Engineer: The target is a CSD domain-containing protein from the Parcubacteria group: MPKKEFGTVKFYNIAKSYGFIESDGKDDIFFPFKAFADDVTAGDVRKLKGAKVEFTTEPGKEGKVFVKNLRPVSAKK

The starting antibody Fv, numbered sequentially along each chain, is: VH: QVQLVQSGAEVKKPGASVKVSCKAFGYTFTDYYMHWVRQAPGQGLEWVGWILDDDDSTRYAQKFQGRVTMTRDTSISTAYMELSRLRSDDTAVYYCARNGIHSLRNMASWGQGTMVTVSS VL: DIQMTQSPSSVSASVGDRVTIACQASQYIYDDVNWYQQRPGKAPQLLIYKASNLQSGVPSRFSGSGSGTDFTLTINSLQPEDFATYYCQQQFDGASTFGGGTKLEIK

Backbone model:
């Protein structure tokens, strides 16, 4: 099972529908519009810059990762 | 229940502009994309664009770049689409539509449509 | 932009028939296709989302399938109220496009 990962959204370009997640000491991770989990709202998207997010990754082409199930971190666990 | 109520029909001359409104009821207006889709008489559906927020949060189909502006007024839960430099092939019904609760990538709720007629 | 090619453009069928409508995307879009029904004089209504999920209130005689580039909408046991035009649509990369539509006429 893919492990849940965490990061902070460096930026999200709403019009072009892509962004990057930053992680301590590692390269930024690209994510496209497709990466959003089904329960993400447009309100979540509007507030995405700087948001703490959870996601999973799968191997992509050319050694890149494919971000999936991206959503803002819940305040309650 | 979600309801989108659009402004009434418009008759315009070529070269003019039209601004259509879409008032939203029954949901948190700022939590959803608002799409605009048009349909010329006897033709199929054509996506015009969407707005998520004012300013930098719009996306337009390439065909409409430079002629369409989408805005909103969150204080009255209303979205607007303005199309400028109208020509006869802009005659169409213009719909607003909101994405669904299960996906950002569909249009689950639709307004009743606004007929815009462009005639000389 | 991603183009959606829909076929046939029209079909005539009888009540009780099984009708299948096809939609092809110009690139791989996984299951990110939606289907809409538009009855004459009415706004479109979402019928199926993410290729195969029925929207709330949609009769079970409607089904969708496919992934990648090839998608189908199937109506089992066609009813008189199913006279309408059907559209596929995608918003895979944020921008959206519709198929050209399929007009279903009841004999």
């Amino acid at each position: 099972m893919p492990k849940k990962e965490f990061g902070t959204v460096k930026f999200y370009n709403i019009a072009k529908s892509y962004g990057f997640i930053e992680s301590d000491g590692k390269d930024d991770i690209f994510f496209p519009f497709k990466a959003f989990a089904d329960d993400v709202t447009a309100g979540d998207v509007r507030k995405l810059k700087g948001a703490k997010v959870e996601f999973t990754t799968e191997p992509g082409k050319e050694g890149k990762v494919f971000v999936k199930n991206l959503r803002p971190v819940s305040a309650k666990k | 229940q979600v309801q989108l109520v659009q402004s009434g029909a418009e008759v315009k001359k070529p070269g003019a502009s039209v601004k259509v409104s879409c008032k939203a009821f029954g949901y948190t207006f700022t939590d959803y994309y608002m799409h605009w889709v048009r349909q010329a008489p006897g033709q199929g559906l054509e996506w015009v664009g969407w707005i998520l927020d004012d300013d930098d949060s719009t996306r337009y189909a390439q065909k409409f770049q430079g002629r369409v502006t989408m805005t909103r007024d969150t204080s009255i839960s209303t979205a607007y689409m303005e199309l400028s430099r109208l020509r006869s092939d802009d005659t169409a019904v213009y719909y607003c539509a909101r994405n669904g609760i299960h996906s950002l990538r569909n249009m689950a709720s639709w307004g009743q449509g606004t007929m815009v007629t462009v005639s000389s | 932009d991603i183009q959606m090619t829909q076929s046939p453009s029209s079909v005539s069928a009888s009540v009780g028939d099984r009708v299948t409508i096809a939609c092809q995307a110009s690139q791989y879009i996984y299951d990110d296709v939606n289907w809409y029904q538009q009855r004459p004089g009415k706004a479109p209504q979402l019928l199926i989302y993410k290729a195969s999920n029925l929207q709330s209130g949609v009769p079970s005689r409607f089904s969708g399938s496919g992934s990648g580039t090839d998608f189908t909408l199937t109506i089992n046991s066609l009813q008189p109220e199913d006279f309408a035009t059907y559209y596929c649509q995608q918003q895979f990369d944020g921008a959206s496009t519709f198929g050209g539509g399929t007009k279903l006429e009841i004999k």

Analyst: All structures and binding effects here are computed, and would take experiments to confirm.

Engineer: What does heavy serine 103 to lysine do, together with light glycine 94 to threonine?

Analyst: Heavy Ser103 grazes target Asp38, and light Gly94 grazes target Ser17 and Phe33. The pair is predicted to be strongly deleterious. No reliable pose emerges; either larger side chain might crowd the interface.

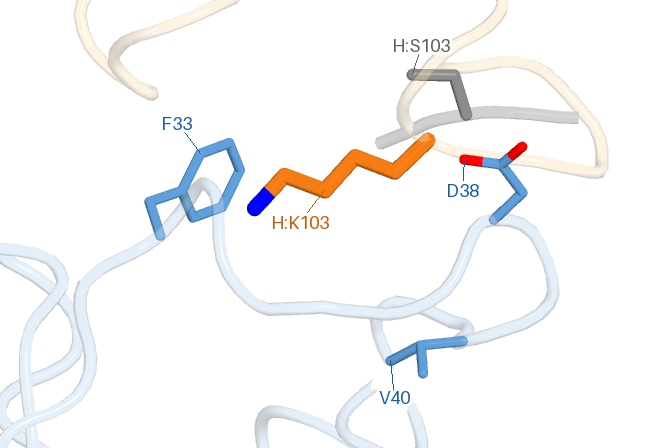
Heavy serine 103 to lysine, overlaid on the template's pose near target Phe33, Asp38 and Val40, with the old side chain gray, the new orange and target residues blue. In every panel, a dashed line is a polar contact in that particular model; the text follows the consensus of the predictions, so the two can differ.

Engineer: And heavy arginine 59 to glutamine?

Analyst: The arginine hydrogen-bonds to target Ser17. This mutant comes out far behind in the prediction. Its placement is uncertain, but glutamine may be too short to keep that bond.

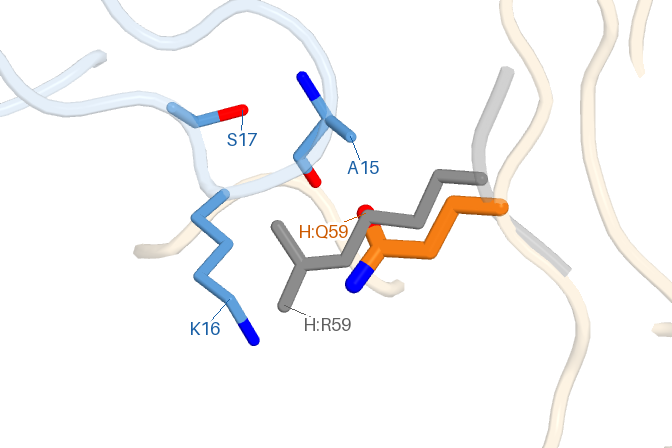
Heavy arginine 59 to glutamine, beside target Ala15, Lys16 and Ser17.

Engineer: What about heavy leucine 52 to phenylalanine?

Analyst: This CDR-H2 leucine rests against target Ile14, Ala42, Val45 and Arg46. The mutation is predicted to be neutral. Phenylalanine keeps those partners, suggesting that this largely nonpolar patch accepts a bigger hydrophobe. A like-charge approach between heavy Arg72 and target Arg46 disappears without evident benefit.

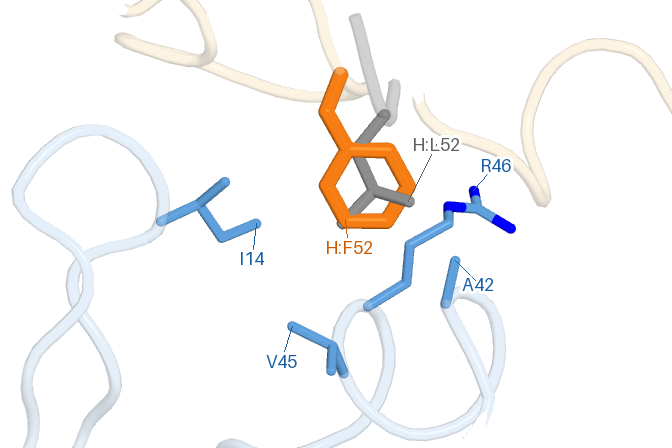
Heavy leucine 52 to phenylalanine, among target Ile14, Ala42, Val45 and Arg46.

Engineer: How about heavy aspartate 31 to glycine with heavy serine 103 to aspartate?

Analyst: Heavy Asp31 shares a backbone hydrogen bond with target Ala42 and touches target Gly43; heavy Ser103 lies by target Asp38. The mutant comes out behind in the prediction, with no dependable pose. Glycine may loosen CDR-H1, or the new aspartate may repel target Asp38.

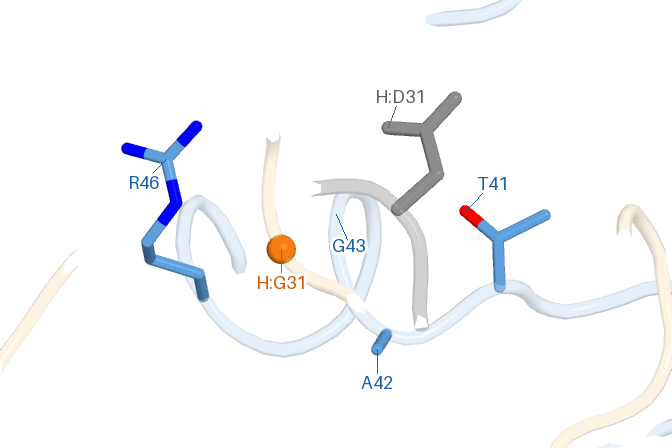
Heavy aspartate 31 to glycine, near target Ala42, Gly43 and Arg46.

Engineer: And heavy tyrosine 33 to valine?

Analyst: The CDR-H1 tyrosine leans on target Ala42. Replacing it is predicted to be deleterious. The pose is unresolved, though valine plausibly cannot reach as far as the ring.

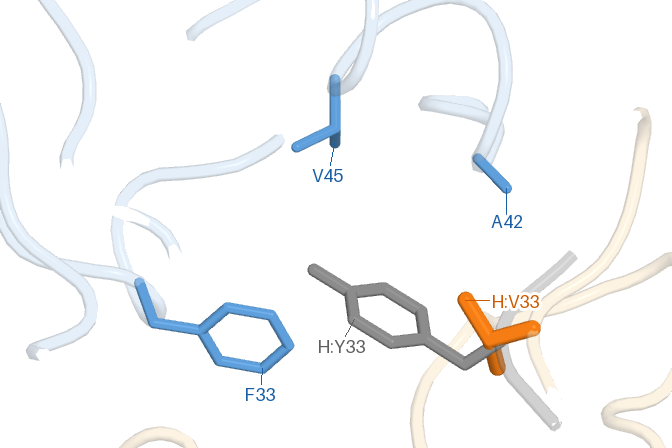
Heavy tyrosine 33 to valine, near target Phe33, Ala42 and Val45.

Engineer: What does heavy leucine 52 to isoleucine do?

Analyst: The template, still the starting design, has leucine against target Ile14, Ala42, Val45 and Arg46. Isoleucine comes out level in the prediction. It loses target Val45, and heavy Ser57 leaves target Ile14. Heavy Arg59 trades its bond to target Ser17 for one to the target's Lys16 backbone, also touching Ala15 and Lys16 there. These shifts may cancel out.

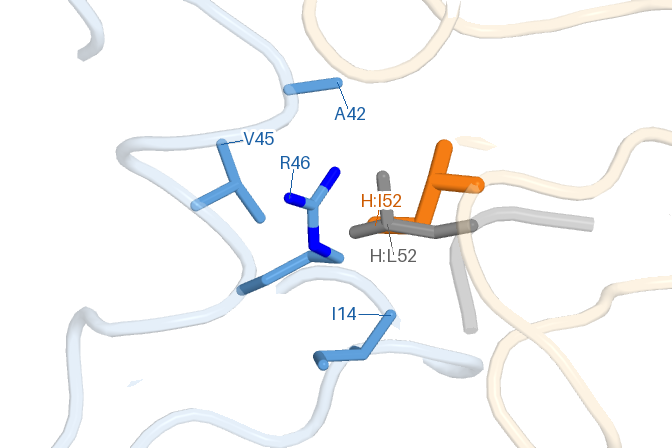
Heavy leucine 52 to isoleucine, among target Ile14, Ala42, Val45 and Arg46.

Engineer: And heavy leucine 52 to glutamate?

Analyst: Starting from the same leucine contacts, this is predicted to be strongly deleterious. No trustworthy pose results. Burying a carboxylate against nonpolar residues probably costs more than target Arg46 could repay, which fits the tolerance for phenylalanine and isoleucine.

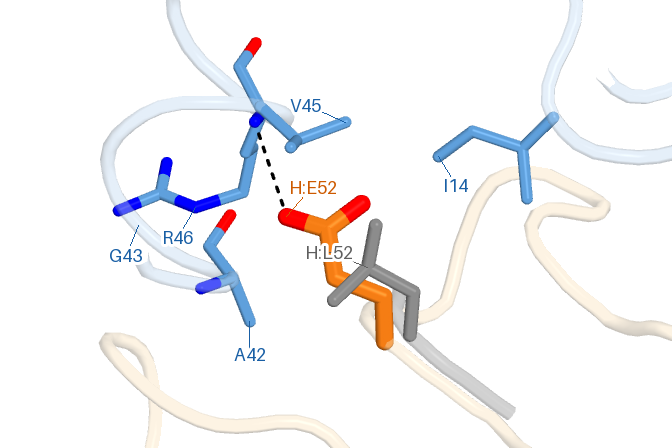
Heavy leucine 52 to glutamate, among target Ile14, Ala42, Val45 and Arg46.

Engineer: What about heavy tryptophan 50 to phenylalanine plus heavy isoleucine 101 to lysine?

Analyst: The tryptophan contacts target Ile14, while the isoleucine skims target Asp38. Together the mutations are predicted to be neutral. Heavy Phe50 still meets target Ile14, so a smaller ring seems sufficient. Heavy Lys101 finds no lasting partner, and heavy Arg59 picks up target Ala15.

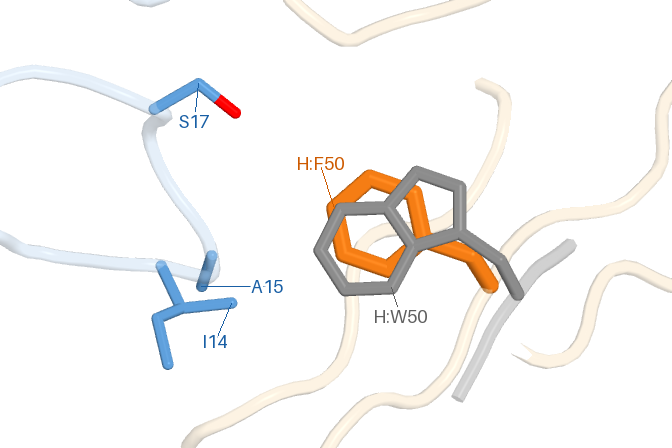
Heavy tryptophan 50 to phenylalanine, near target Ile14, Ala15 and Ser17.

Engineer: How does heavy leucine 104 to lysine fare?

Analyst: This CDR-H3 leucine nestles among target Phe33, Phe36, Val40, Thr41 and Ala42. Lysine comes out far behind in the prediction. The antibody cannot be placed reliably, probably because this hydrophobic pocket offers a charge little compensation for losing water.

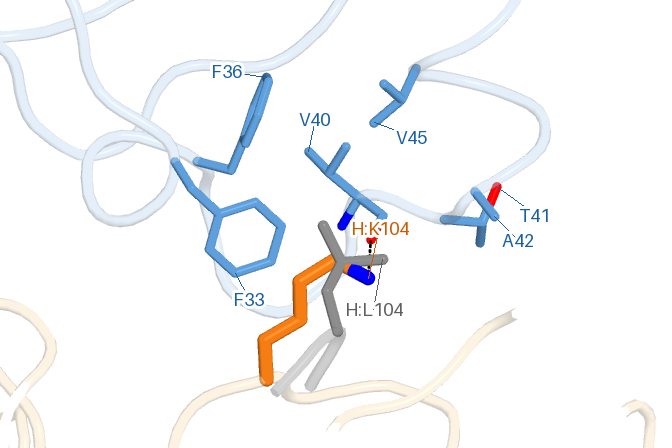
Heavy leucine 104 to lysine, among target Phe33, Phe36, Val40 and Ala42.

Engineer: And heavy arginine 105 to tyrosine?

Analyst: The arginine lies against target Phe33. The mutation is predicted to be strongly deleterious, leaving the pose uncertain. Tyrosine might forfeit a cation's attraction to the aromatic ring, or be too rigid to fit.

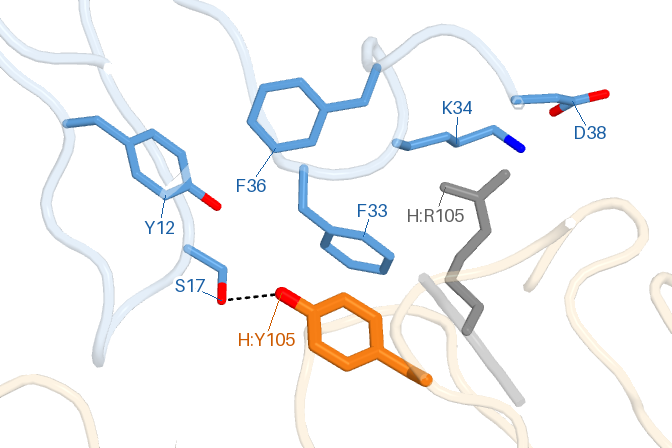
Heavy arginine 105 to tyrosine, near target Phe33, Lys34, Phe36 and Asp38.

Engineer: What about heavy threonine 30 to glutamine?

Analyst: Threonine hydrogen-bonds to target Arg46 through both backbone and side chain. The mutant comes out level in the prediction. Glutamine keeps the backbone bond and replaces the other with packing, apparently an even trade.

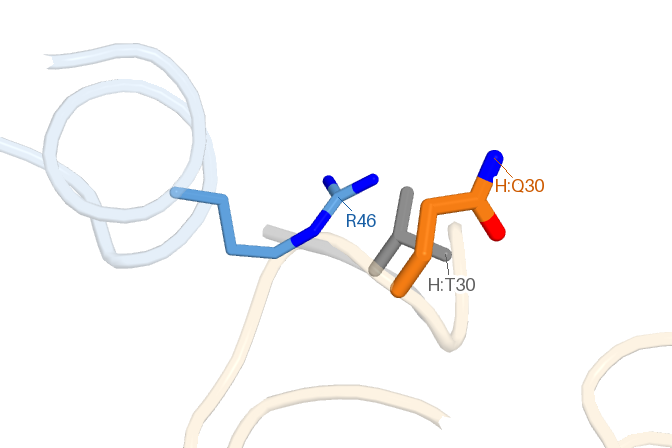
Heavy threonine 30 to glutamine, beside target Arg46.

Engineer: And heavy serine 57 to glycine?

Analyst: This CDR-H2 serine sits against target Ile14. Glycine is predicted to be beneficial, and the mutant becomes the template. It only brushes target Ile14, while heavy Leu104 gains target Val45. Heavy Asp31 loses its backbone bond to target Ala42, and heavy Asp53 its salt bridge to target Arg46. These contacts hardly explain the gain; perhaps glycine eases the loop's turn.

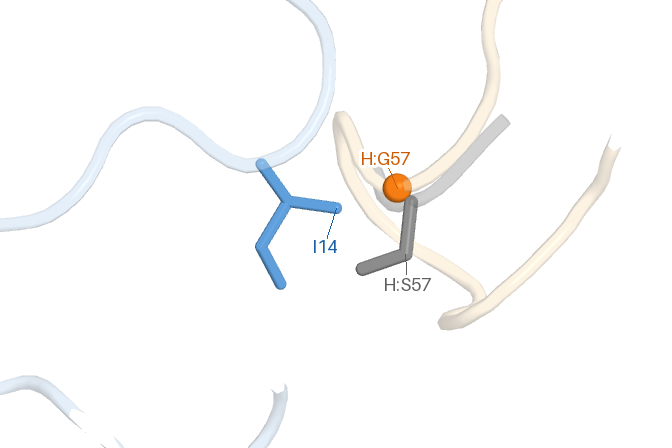
Heavy serine 57 to glycine, beside target Ile14.

Engineer: What does heavy leucine 104 to isoleucine do?

Analyst: Leucine now touches target Phe33, Phe36, Val40, Thr41, Ala42 and Val45. Isoleucine comes out ahead in the prediction and joins the template. It keeps all those partners except Val45, so added contact is not the explanation. Its branching may suit the pocket better while preserving the nonpolar character that lysine lacks.

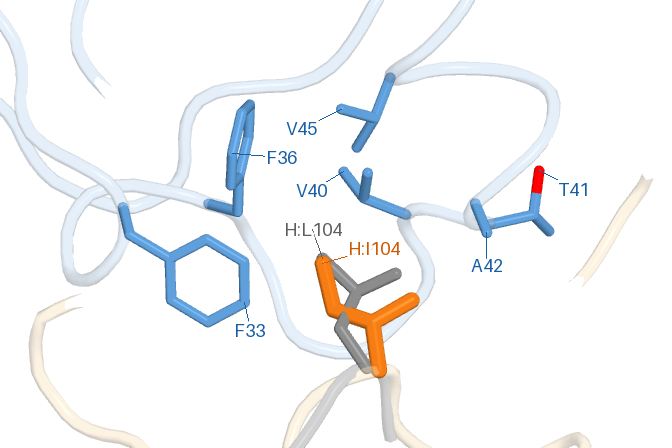
Heavy leucine 104 to isoleucine, among target Phe33, Phe36, Val40 and Val45.

Engineer: How about heavy aspartate 31 to leucine with heavy arginine 59 to tyrosine?

Analyst: The aspartate now only skims target Ala42, Gly43 and Arg46; the arginine bonds to target Ser17. This pair is predicted to be strongly deleterious and yields no credible pose. Losing the arginine is a plausible cause, given the glutamine result there, but the leucine could contribute.

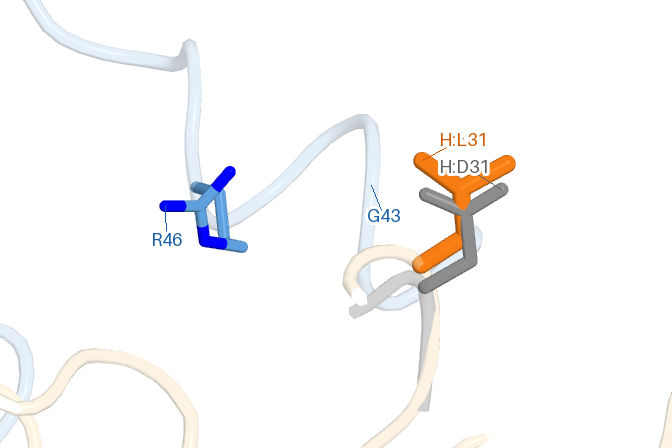
Heavy aspartate 31 to leucine, near target Gly43 and Arg46.

Engineer: And light glycine 94 to glutamine?

Analyst: This CDR-L3 glycine makes glancing contact with target Ser17 and Phe33. The mutant comes out far behind in the prediction. Glutamine presses against target Ser17, and heavy Arg59 loses its hydrogen bond there. A side chain seems to intrude, which might also apply to the earlier threonine.

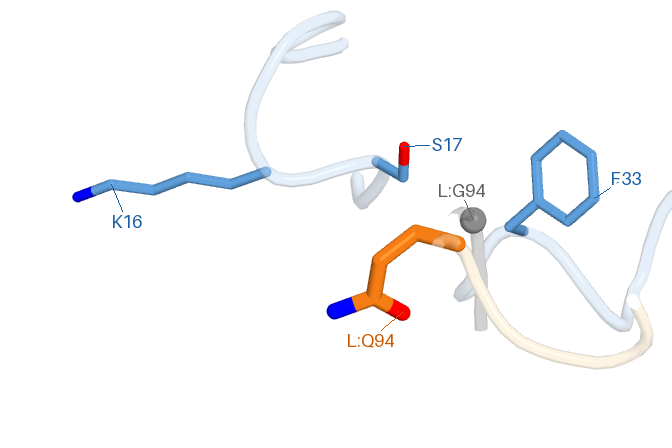
Light glycine 94 to glutamine, near target Lys16, Ser17 and Phe33.

Engineer: What about heavy aspartate 31 to glutamate with light phenylalanine 92 to aspartate?

Analyst: Heavy Asp31 still grazes target Ala42, Gly43 and Arg46, and light Phe92 rests on target Lys34. The pair is predicted to be beneficial, and both enter the template. Heavy Glu31 forms a salt bridge with target Arg46, probably through its longer reach. Light Asp92 keeps the packing against target Lys34 and adds a salt bridge and a backbone hydrogen bond, while light Tyr30 also meets that lysine. Charge pairing likely helps, though neither mutation can be credited alone.

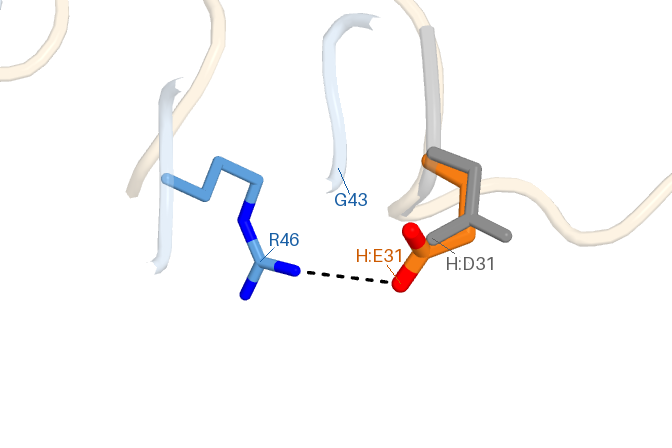
Heavy aspartate 31 to glutamate, near target Gly43 and Arg46.

Engineer: And heavy threonine 30 to glutamine on this template?

Analyst: Here threonine bonds to target Arg46 only through its backbone. The mutation is again predicted to be neutral, so threonine stays. Glutamine retains the bond and adds packing against that arginine, suggesting that the backbone matters more than the side chain.

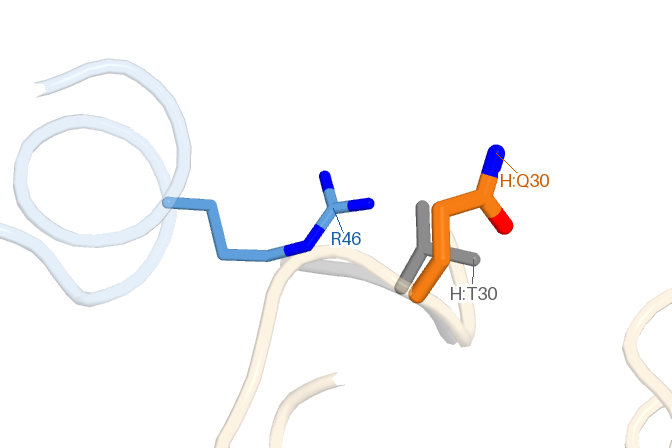
Heavy threonine 30 to glutamine, next to target Arg46.

Engineer: Which design is best overall?

Analyst: The one combining heavy serine 57 to glycine, heavy leucine 104 to isoleucine, heavy aspartate 31 to glutamate and light phenylalanine 92 to aspartate. It comes out far ahead of the start in the prediction, with a confidently modelled interface: VH: QVQLVQSGAEVKKPGASVKVSCKAFGYTFTEYYMHWVRQAPGQGLEWVGWILDDDDGTRYAQKFQGRVTMTRDTSISTAYMELSRLRSDDTAVYYCARNGIHSIRNMASWGQGTMVTVSS VL: DIQMTQSPSSVSASVGDRVTIACQASQYIYDDVNWYQQRPGKAPQLLIYKASNLQSGVPSRFSGSGSGTDFTLTINSLQPEDFATYYCQQQDDGASTFGGGTKLEIK

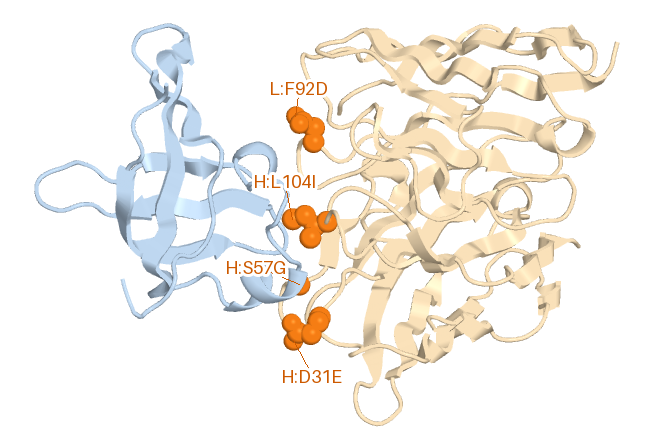
The final complex, with the target pale blue, the antibody pale orange and side chains that differ from the start as orange spheres.

Engineer: What does this target want from a binder?

Analyst: The predictions favor a nonpolar core. Heavy Ile104 fills the pocket by target Phe33, Val40 and Ala42, a hydrophobe at heavy 52 and an aromatic at heavy 50 cover target Ile14, and heavy Tyr33 meets target Ala42.

Around that core, they favor acids facing the target's basic residues: heavy Glu31 and Asp53 both bridge to target Arg46 in the final model, and light Asp92 to target Lys34. Light Lys50 pairs with target Asp38, though no mutant probes it. They also favor keeping heavy Arg59 by target Ser17, heavy Arg105 against target Phe33, and glycine at heavy 57 and light 94.

They disfavor charge at heavy 52 or 104, shrinking heavy Tyr33 to valine, replacing heavy Arg59 or Arg105, and adding bulk at light 94.